The starting design is a nanobody modelled against a largely helical face of a DUF4911 domain-containing protein from Clostridia.

Target sequence: MPDPFCIPVQVSPNHIDVFNKILEAYDNLALVTAVDPGQGRLVVRVTPDTRKDTLKLLQHMPFPVEIME

Starting nanobody: QVQLVESGGGLVQAGGSLRLSCAASGFTVSTQIMHWYRQAPGKEREWVAAIFPENDDTHYADSVKGRFTISRDNAKNTVYLQMNSLKPEDTAVYYCNVLIYDSSGIFTNYWGQGTQVTVSA

Predicted complex (target, then binder):
Amino acid sequence: MPDPFCIPVQVSPNHIDVFNKILEAYDNLALVTAVDPGQGRLVVRVTPDTRKDTLKLLQHMPFPVEIME
Amino acid sequence: QVQLVESGGGLVQAGGSLRLSCAASGFTVSTQIMHWYRQAPGKEREWVAAIFPENDDTHYADSVKGRFTISRDNAKNTVYLQMNSLKPEDTAVYYCNVLIYDSSGIFTNYWGQGTQVTVSA
Repeated sequence: MPDPFCIPVQVSPNHIDVFNKILEAYDNLALVTAVDPGQGRLVVRVTPDTRKDTLKLLQHMPFPVEIME
Repeated sequence: QVQLVESGGGLVQAGGSLRLSCAASGFTVSTQIMHWYRQAPGKEREWVAAIFPENDDTHYADSVKGRFTISRDNAKNTVYLQMNSLKPEDTAVYYCNVLIYDSSGIFTNYWGQGTQVTVSA
């Protein structure tokens, strides 16, 4: 089973700020933690209850987002 | 029913300006992240700009930063894209977009019909 609290992702470094703001705009879904921001590596922190909807939001991002699992 | 209608596209010489409009109905633009995208012939649709609810925070793709400005008029339920210093590579169909998350947990993307911008050298 993947970690139910974490979704590791890769985005272009120049999209990190807007990525964070989009996730924050949909209240109570997720928080974002930078792992290696120079390489665009982030972790999206969720709960088991919000994981499914957060994954759907990631599929609708305005630029490519790679889920690293 | 959600609807987005773009207007204001046209033919302009390089260095010129255009202002695009997106008239929205079926939702309130001030409560949603509003986006502009564009699609040039033979290319994938690319994100251009976003304006965020409540604080009017704005973000831009690097290719348009400093030249384009997204804004909104909440009384008219309308979003704008002011495009200055236009270049031939800005030639594209421009689309207004909103992603709505409803109380049932469903994300739905809504797109306008698009408006053509053509920038001649």

Residues are numbered sequentially along each chain, not by an antibody scheme. All three of the nanobody's binding loops take part. In CDR1, Ile33 rests against target Ile22, Ala25 and Tyr26. In CDR2, Phe52 and His59 cover the helix around target Val18, while Asp57 pairs with target Lys21. CDR3 spreads Leu99, Tyr101, Phe107 and Asn109 over a patch that includes target Tyr26, Asp53 and His60. The framework helps too: Tyr37 and Trp47 meet target Pro62, and Asp62 hydrogen-bonds to target Asn14.

Every structure and binding effect here is computed, and none has been tested experimentally. Each variant is built from, and compared with, the best design so far, called the reference.

## Variant 1: CDR2 and CDR3

The Asp57Gln + Phe107Tyr variant is predicted to bind far less strongly than the starting design. Gln57 gives up the charge behind the salt bridge to target Lys21. Tyr107 adds a hydroxyl to a ring nestled among target Tyr26, Leu29, Lys56, Leu57 and His60. Either could be costly, but the variant has no reliable pose and the edits cannot be separated. Both are dropped.

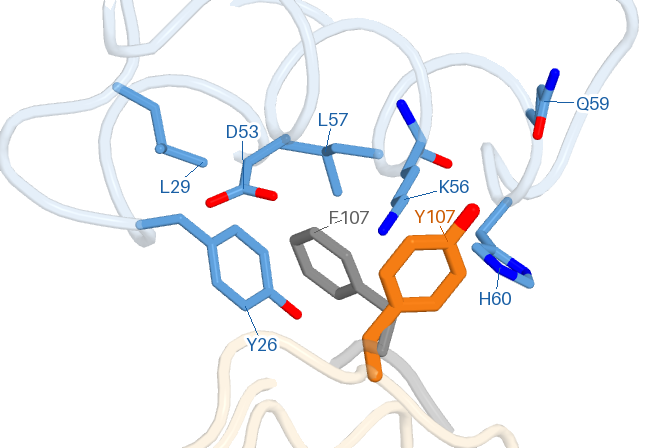
Phe107Tyr overlaid on the earlier pose, with the old side chain gray, the new one orange, and target residues including Tyr26, Leu57 and His60 blue. The close-ups each come from a single predicted structure, whose polar contacts are dashed; the text follows the consensus of the predictions, so the two can differ.

## Variant 2: position 109

Asn109Ser makes predicted binding stronger. Near the end of CDR3, asparagine hydrogen-bonds to target His60, whereas the shorter serine hardly reaches it. Elsewhere, binder Trp47 picks up contact with target Phe63. The smaller residue may let the nanobody settle a little differently, in a way worth more than the hydrogen bond. This variant becomes the reference.

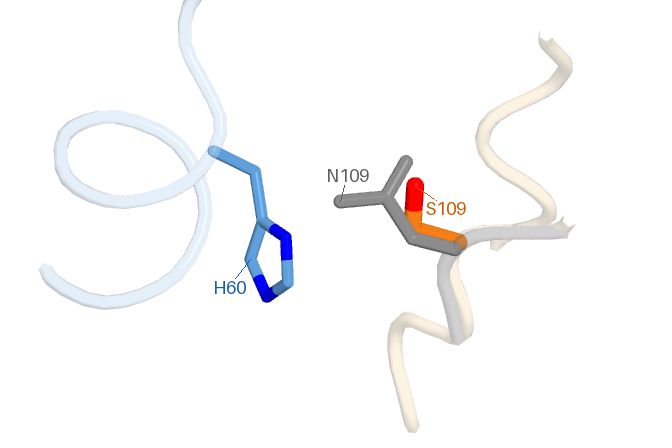
Asn109Ser beside target His60.

## Variant 3: position 101

For Tyr101Phe, the computed result is a loss of binding relative to the reference. There, Tyr101 lies against target Tyr26 and Leu29 and hydrogen-bonds to target Asp53. Phenylalanine touches Tyr26 and Asp53 but has no hydroxyl to offer. Taking a partner away from the acid probably explains the loss, despite a new contact between binder Phe52 and target Ala25. The reference stays.

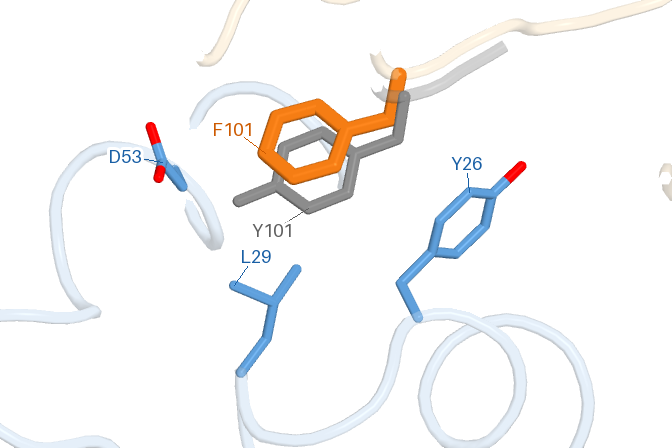
Tyr101Phe with target Tyr26, Leu29 and Asp53.

## Variant 4: positions 101 and 105

In the model, Tyr101Phe + Gly105His seems to bind more strongly than the reference. Phe101 sits against target Tyr26, Asp27 and Asp53. Where Gly105 only grazes Asp53, histidine leans on it and supplies a hydrogen bond.

Since Tyr101Phe alone loses ground, His105 is what turns the result around, plausibly by taking over the polar job of the tyrosine hydroxyl. An edit that hurts alone can belong to a useful pair. Both are carried forward.

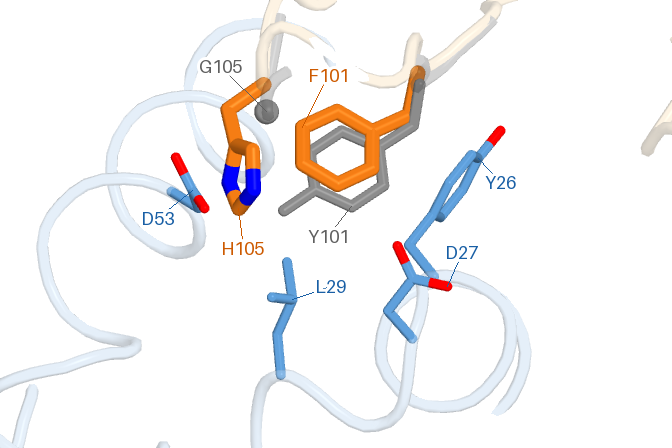
Tyr101Phe + Gly105His with target Tyr26, Asp27, Leu29 and Asp53.

## Variant 5: charges in CDR3

Phe101Arg + His105Gly + Ser109Asp makes modelled binding much weaker. Arg101 forms a salt bridge with target Asp53 and touches Leu29, and Asp109 hydrogen-bonds to target His60. However, position 101 leaves target Tyr26, the His105 bond disappears, and packing on target Asn14, Asp17 and Phe63 falls away. The new polar links apparently cannot pay for the lost fit, and none of the edits is kept.

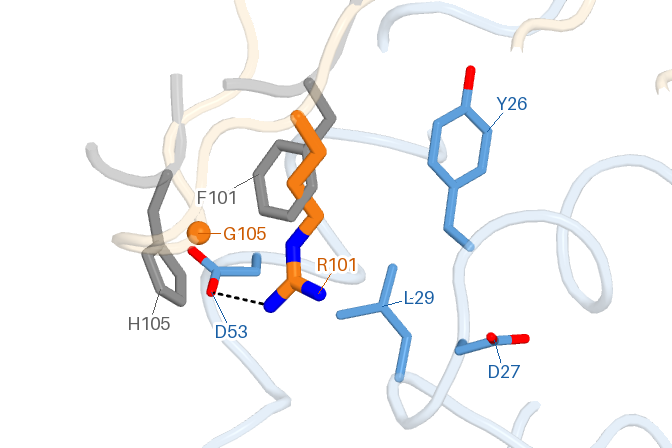
Phe101Arg + His105Gly near target Tyr26, Asp27, Leu29 and Asp53.

## Variant 6: position 107

With Phe107Val, the prediction is a large loss of binding. The CDR3 phenylalanine spans target Tyr26, Lys56, Leu57 and His60, while valine reaches only Lys56. Other contacts shift too, with binder Phe52 leaving target Val18. Being hydrophobic is evidently not enough here, as the site seems to need the ring's reach and breadth. Phe107 stays.

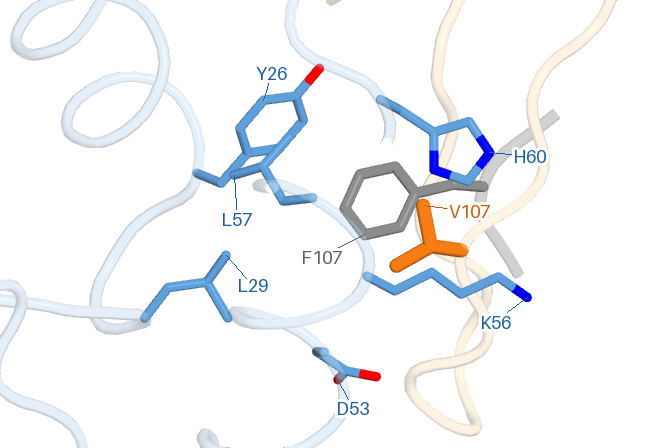
Phe107Val among target Tyr26, Lys56, Leu57 and His60.

## Variant 7: position 33

The Ile33Phe variant is expected to bind far less strongly than the reference. Isoleucine in CDR1 fits against target Ile22, Ala25 and Tyr26, but with phenylalanine no dependable arrangement emerges. A rigid ring may simply be too bulky this close to the target helix. Ile33 is retained.

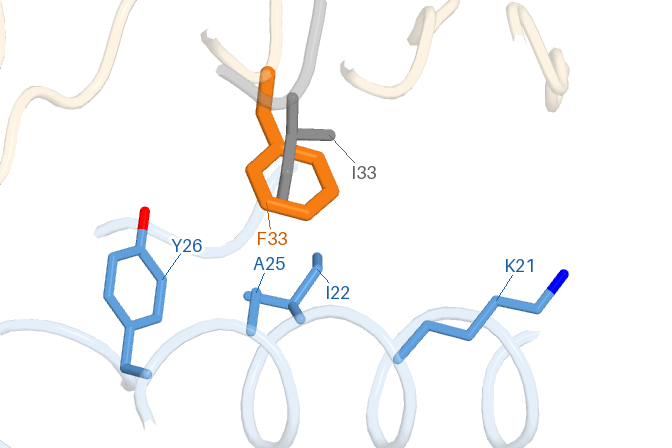
Ile33Phe against target Lys21, Ile22, Ala25 and Tyr26.

## Variant 8: positions 99 and 105

Leu99Arg + His105Phe weakens predicted binding sharply. In the reference, Leu99 touches target His60 and makes a backbone hydrogen bond with target Tyr26. Arginine brings a long, charged chain to that spot, while Phe105 cannot hydrogen-bond to target Asp53 as histidine does. The pose is uncertain, so either edit could be responsible. Neither is kept.

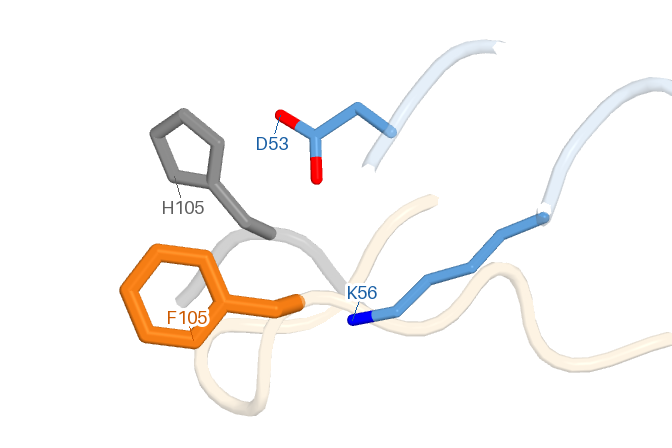
His105Phe overlaid on the earlier pose, beside target Asp53 and Lys56.

## Variant 9: positions 99, 101 and 107

For Leu99Val + Phe101Tyr + Phe107Arg, computed binding falls far below the reference. The edits shorten a side chain touching target His60, restore a hydroxyl near target Asp53, and replace the ring beside target Lys56 and Leu57 with a positive charge. That last change looks unfavorable next to a lysine, but it is not isolated and the complex cannot be placed reliably. The reference stands.

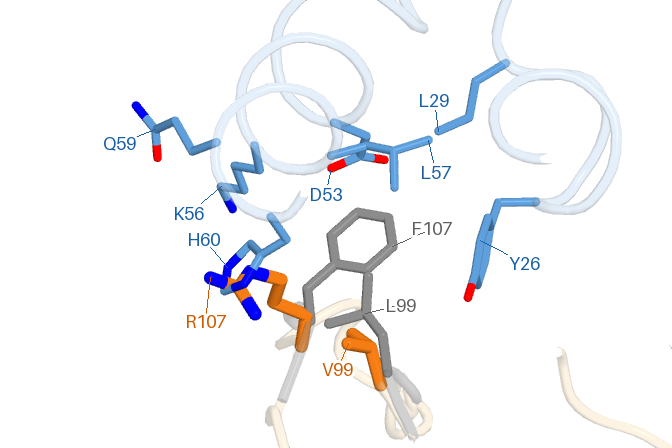
Leu99Val + Phe107Arg overlaid on the earlier pose, with target Tyr26, Lys56, Leu57 and His60.

## Variant 10: positions 53, 103 and 104

The Pro53Ser + Ser103Glu + Ser104Gly variant is predicted to bind more strongly than the reference. Binder position 53 lies in CDR2 and the others in CDR3, and none makes lasting contact with the target before or after. The contacts therefore do not explain the gain, although altered loop shape or flexibility might. All three edits pass together into the new reference.

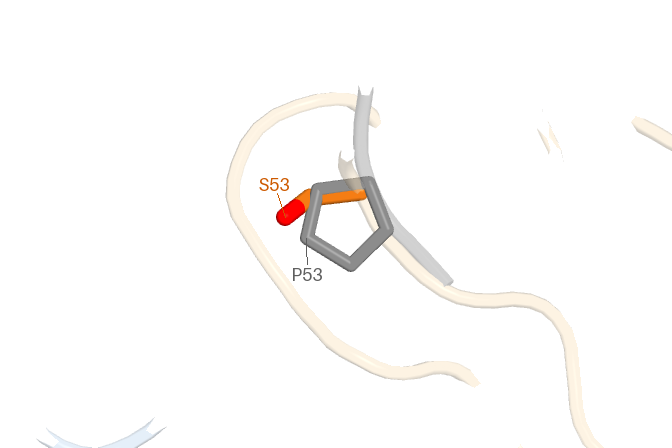
Pro53Ser in the binder, with no target residue near enough to draw.

## Variant 11: positions 101, 105 and 109

Phe101Arg + His105Gly + Ser109Asn makes computed binding much weaker. Arg101 pairs with target Asp53 and this time keeps contact with Tyr26, while Asn109 regains its bond to target His60. Gone are the bonds from His105 to target Asp53 and, through backbone, Lys56. Binder Phe107 also slips off His60. As in variant 5, a salt bridge seems a poor substitute for the Phe101 and His105 pair. The edits are discarded.

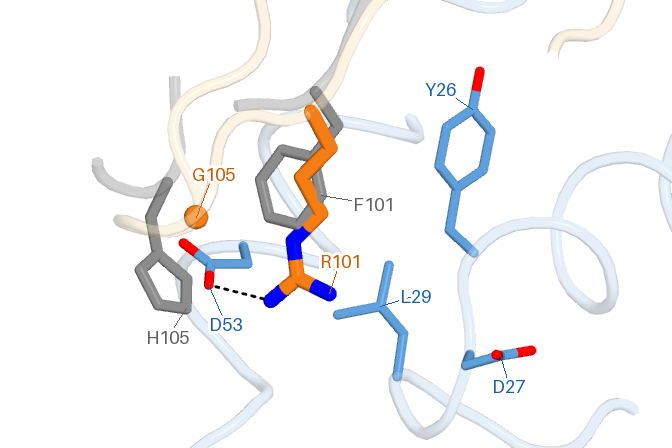
Phe101Arg + His105Gly facing target Tyr26, Asp27, Leu29 and Asp53.

## Variant 12: position 52

The modelled result for Phe52Trp is a large loss of binding. Locally, tryptophan looks fine: it keeps the CDR2 contacts with target Val18, Lys21 and Ile22 and adds a hydrogen bond to the Lys21 backbone. But binder Ile33, His35 and Trp47 lose touch with target Tyr26, Pro62 and Phe63, respectively. The larger ring may prop the neighboring surfaces apart, and Phe52 stays.

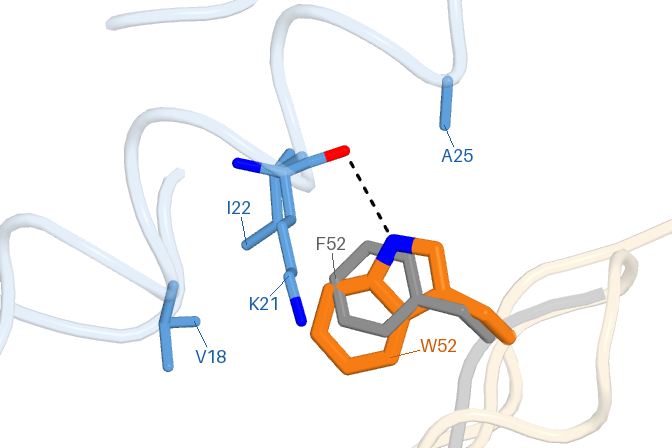
Phe52Trp against target Val18, Lys21, Ile22 and Ala25.

## Variant 13: position 54

The Glu54Asp variant is expected to bind about as strongly as the reference. This CDR2 edit shortens the side chain and preserves its charge. Neither version consistently touches the target, which fits the neutral result. The reference keeps Glu54.

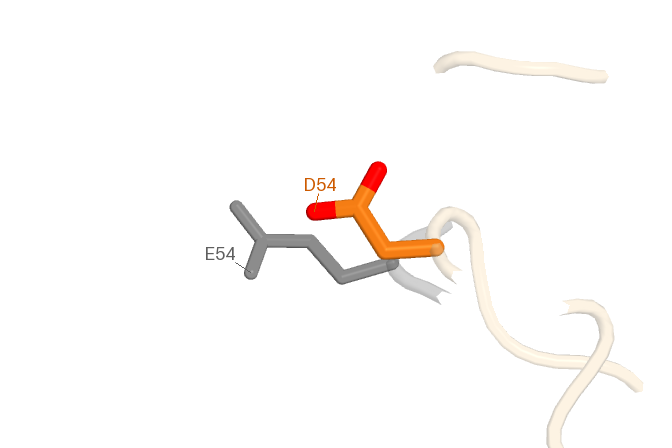
Glu54Asp in the binder, with no target residue close enough to show.

## Variant 14: positions 101 and 105

Phe101Gly + His105Trp makes predicted binding far weaker. Glycine removes the ring lying on target Tyr26 and Asp53 and may loosen CDR3. Tryptophan puts a much larger ring where histidine bonds to target Asp53 and Lys56. No trustworthy pose results, suggesting that bulk at one position cannot replace packing at the other. Both edits are dropped.

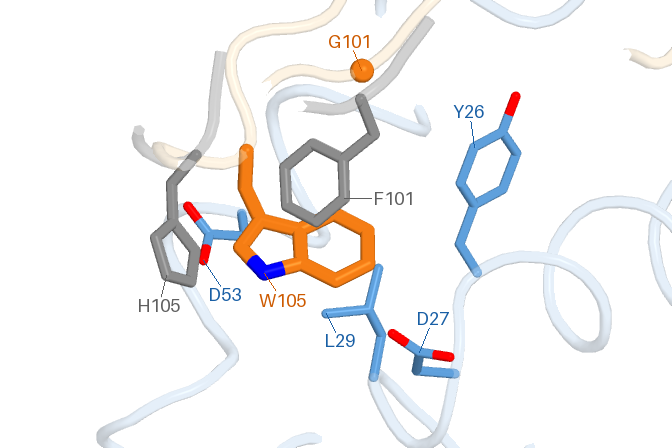
Phe101Gly + His105Trp near target Tyr26, Asp27, Leu29 and Asp53.

## Variant 15: positions 101 and 107

For Phe101Leu + Phe107Tyr, the outcome is a steep drop in computed binding. Both reference rings touch target Tyr26. Leucine gives up a flat aromatic face, and tyrosine brings a polar group toward the patch around target Leu57. The new contacts are uncertain. Tyr107 also appears in variant 1, which makes it a suspect, though neither variant tests it alone. The reference is unchanged.

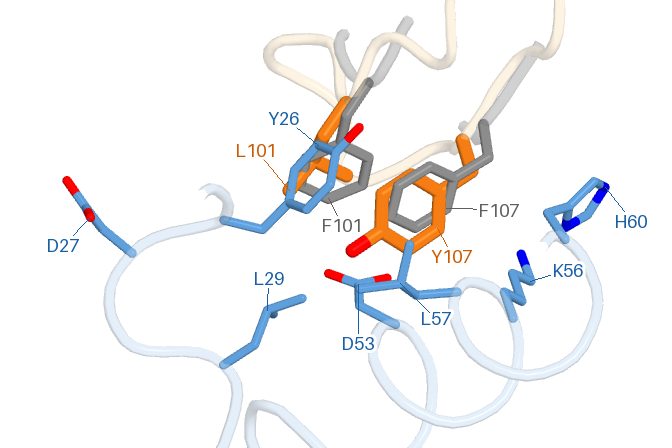
Phe101Leu + Phe107Tyr with target Tyr26, Asp53, Leu57 and His60.

## Variant 16: positions 33, 52 and 107

The Ile33Asp + Phe52Pro + Phe107Met variant is predicted to bind far less strongly than the reference. It puts a charge by target Ile22 and Ala25, removes the ring covering target Val18, and swaps the ring on target Leu57 for a flexible chain. Disturbing hydrophobic contacts in every loop may be why no convincing pose appears. Nothing is carried forward.

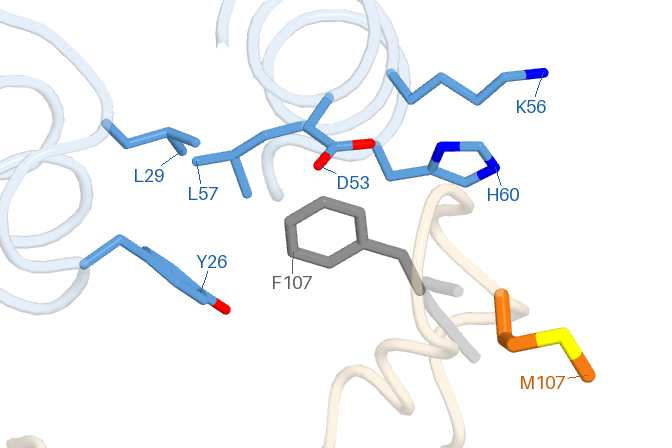
Phe107Met among target Tyr26, Lys56, Leu57 and His60.

## Variant 17: positions 33, 57 and 107

Ile33Leu + Asp57Gly + Phe107Ile greatly weakens modelled binding. Binder positions 33 and 107, both against target Tyr26 in the reference, stay hydrophobic but change shape. Gly57 cannot form the salt bridge to target Lys21. Without a settled pose or separate edits, the costs of shape and charge cannot be told apart. The reference holds.

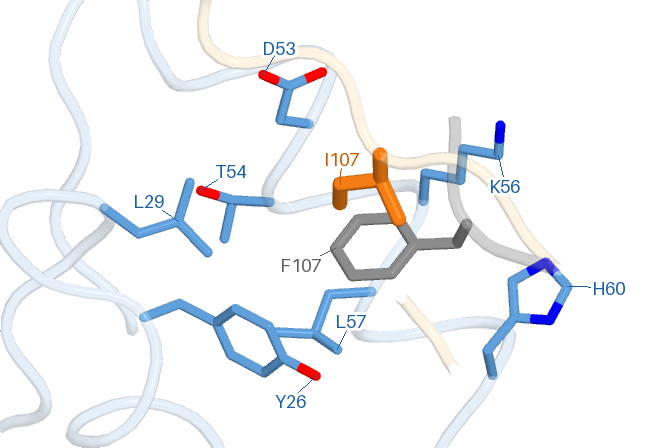
Phe107Ile beside target Tyr26, Lys56, Leu57 and His60.

## Variant 18: position 52

With Phe52Asp, the predicted result is a large loss of binding. A small acid replaces the ring covering target Val18, Lys21 and Ile22, and the nanobody's placement becomes unclear. Although the lysine offers an opposite charge, this stretch of helix seems to call for nonpolar cover. The edit is not kept.

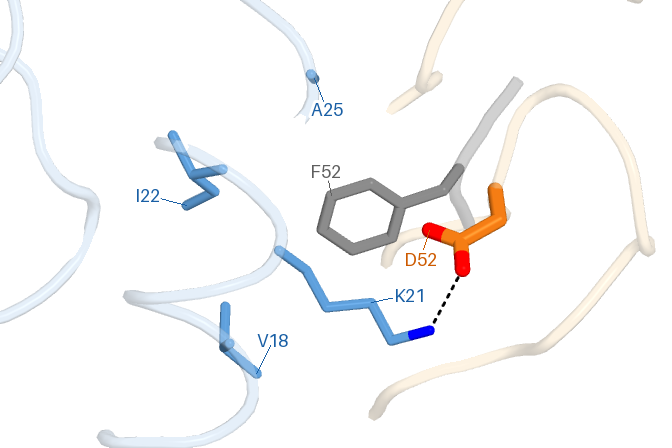
Phe52Asp near target Val18, Lys21, Ile22 and Ala25.

## What the target favors

The best design is variant 10, predicted to bind far more strongly than the start. It carries Pro53Ser + Tyr101Phe + Ser103Glu + Ser104Gly + Gly105His + Asn109Ser.

Final nanobody: QVQLVESGGGLVQAGGSLRLSCAASGFTVSTQIMHWYRQAPGKEREWVAAIFSENDDTHYADSVKGRFTISRDNAKNTVYLQMNSLKPEDTAVYYCNVLIFDEGHIFTSYWGQGTQVTVSA

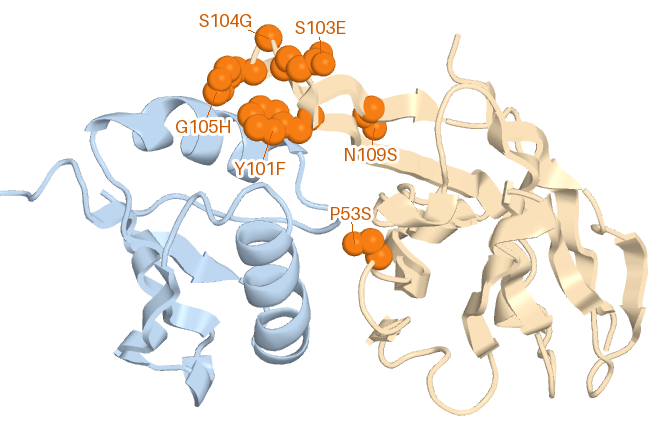
The final complex, with the target pale blue, the binder pale orange and side chains that differ from the start as orange spheres.

The predictions favor a hydrophobic core of closely matched size. Binder Ile33 provides a compact side chain against target Ile22, Ala25 and Tyr26. Phe52 lays a ring over target Val18, Lys21 and Ile22, and Phe107 bridges target Tyr26 and the helix bearing Lys56, Leu57 and His60. Around this core, the best design retains Leu99 against target Tyr26 and His60, the rings of His35, Tyr37 and Trp47 on target Pro62, and the acids Asp57 and Asp62 facing target Lys21 and Asn14.

Near target Asp53, the favored arrangement divides the work, with binder Phe101 packing and His105 hydrogen-bonding. At binder position 109, a small serine is preferred to asparagine.

The predictions argue against enlarging binder positions 33 or 52, putting an acid at 52, shrinking 107, or trading the Phe101 and His105 pair for an arginine salt bridge. On this target, they favor keeping the whole interface seated over adding a polar bond that costs packing elsewhere.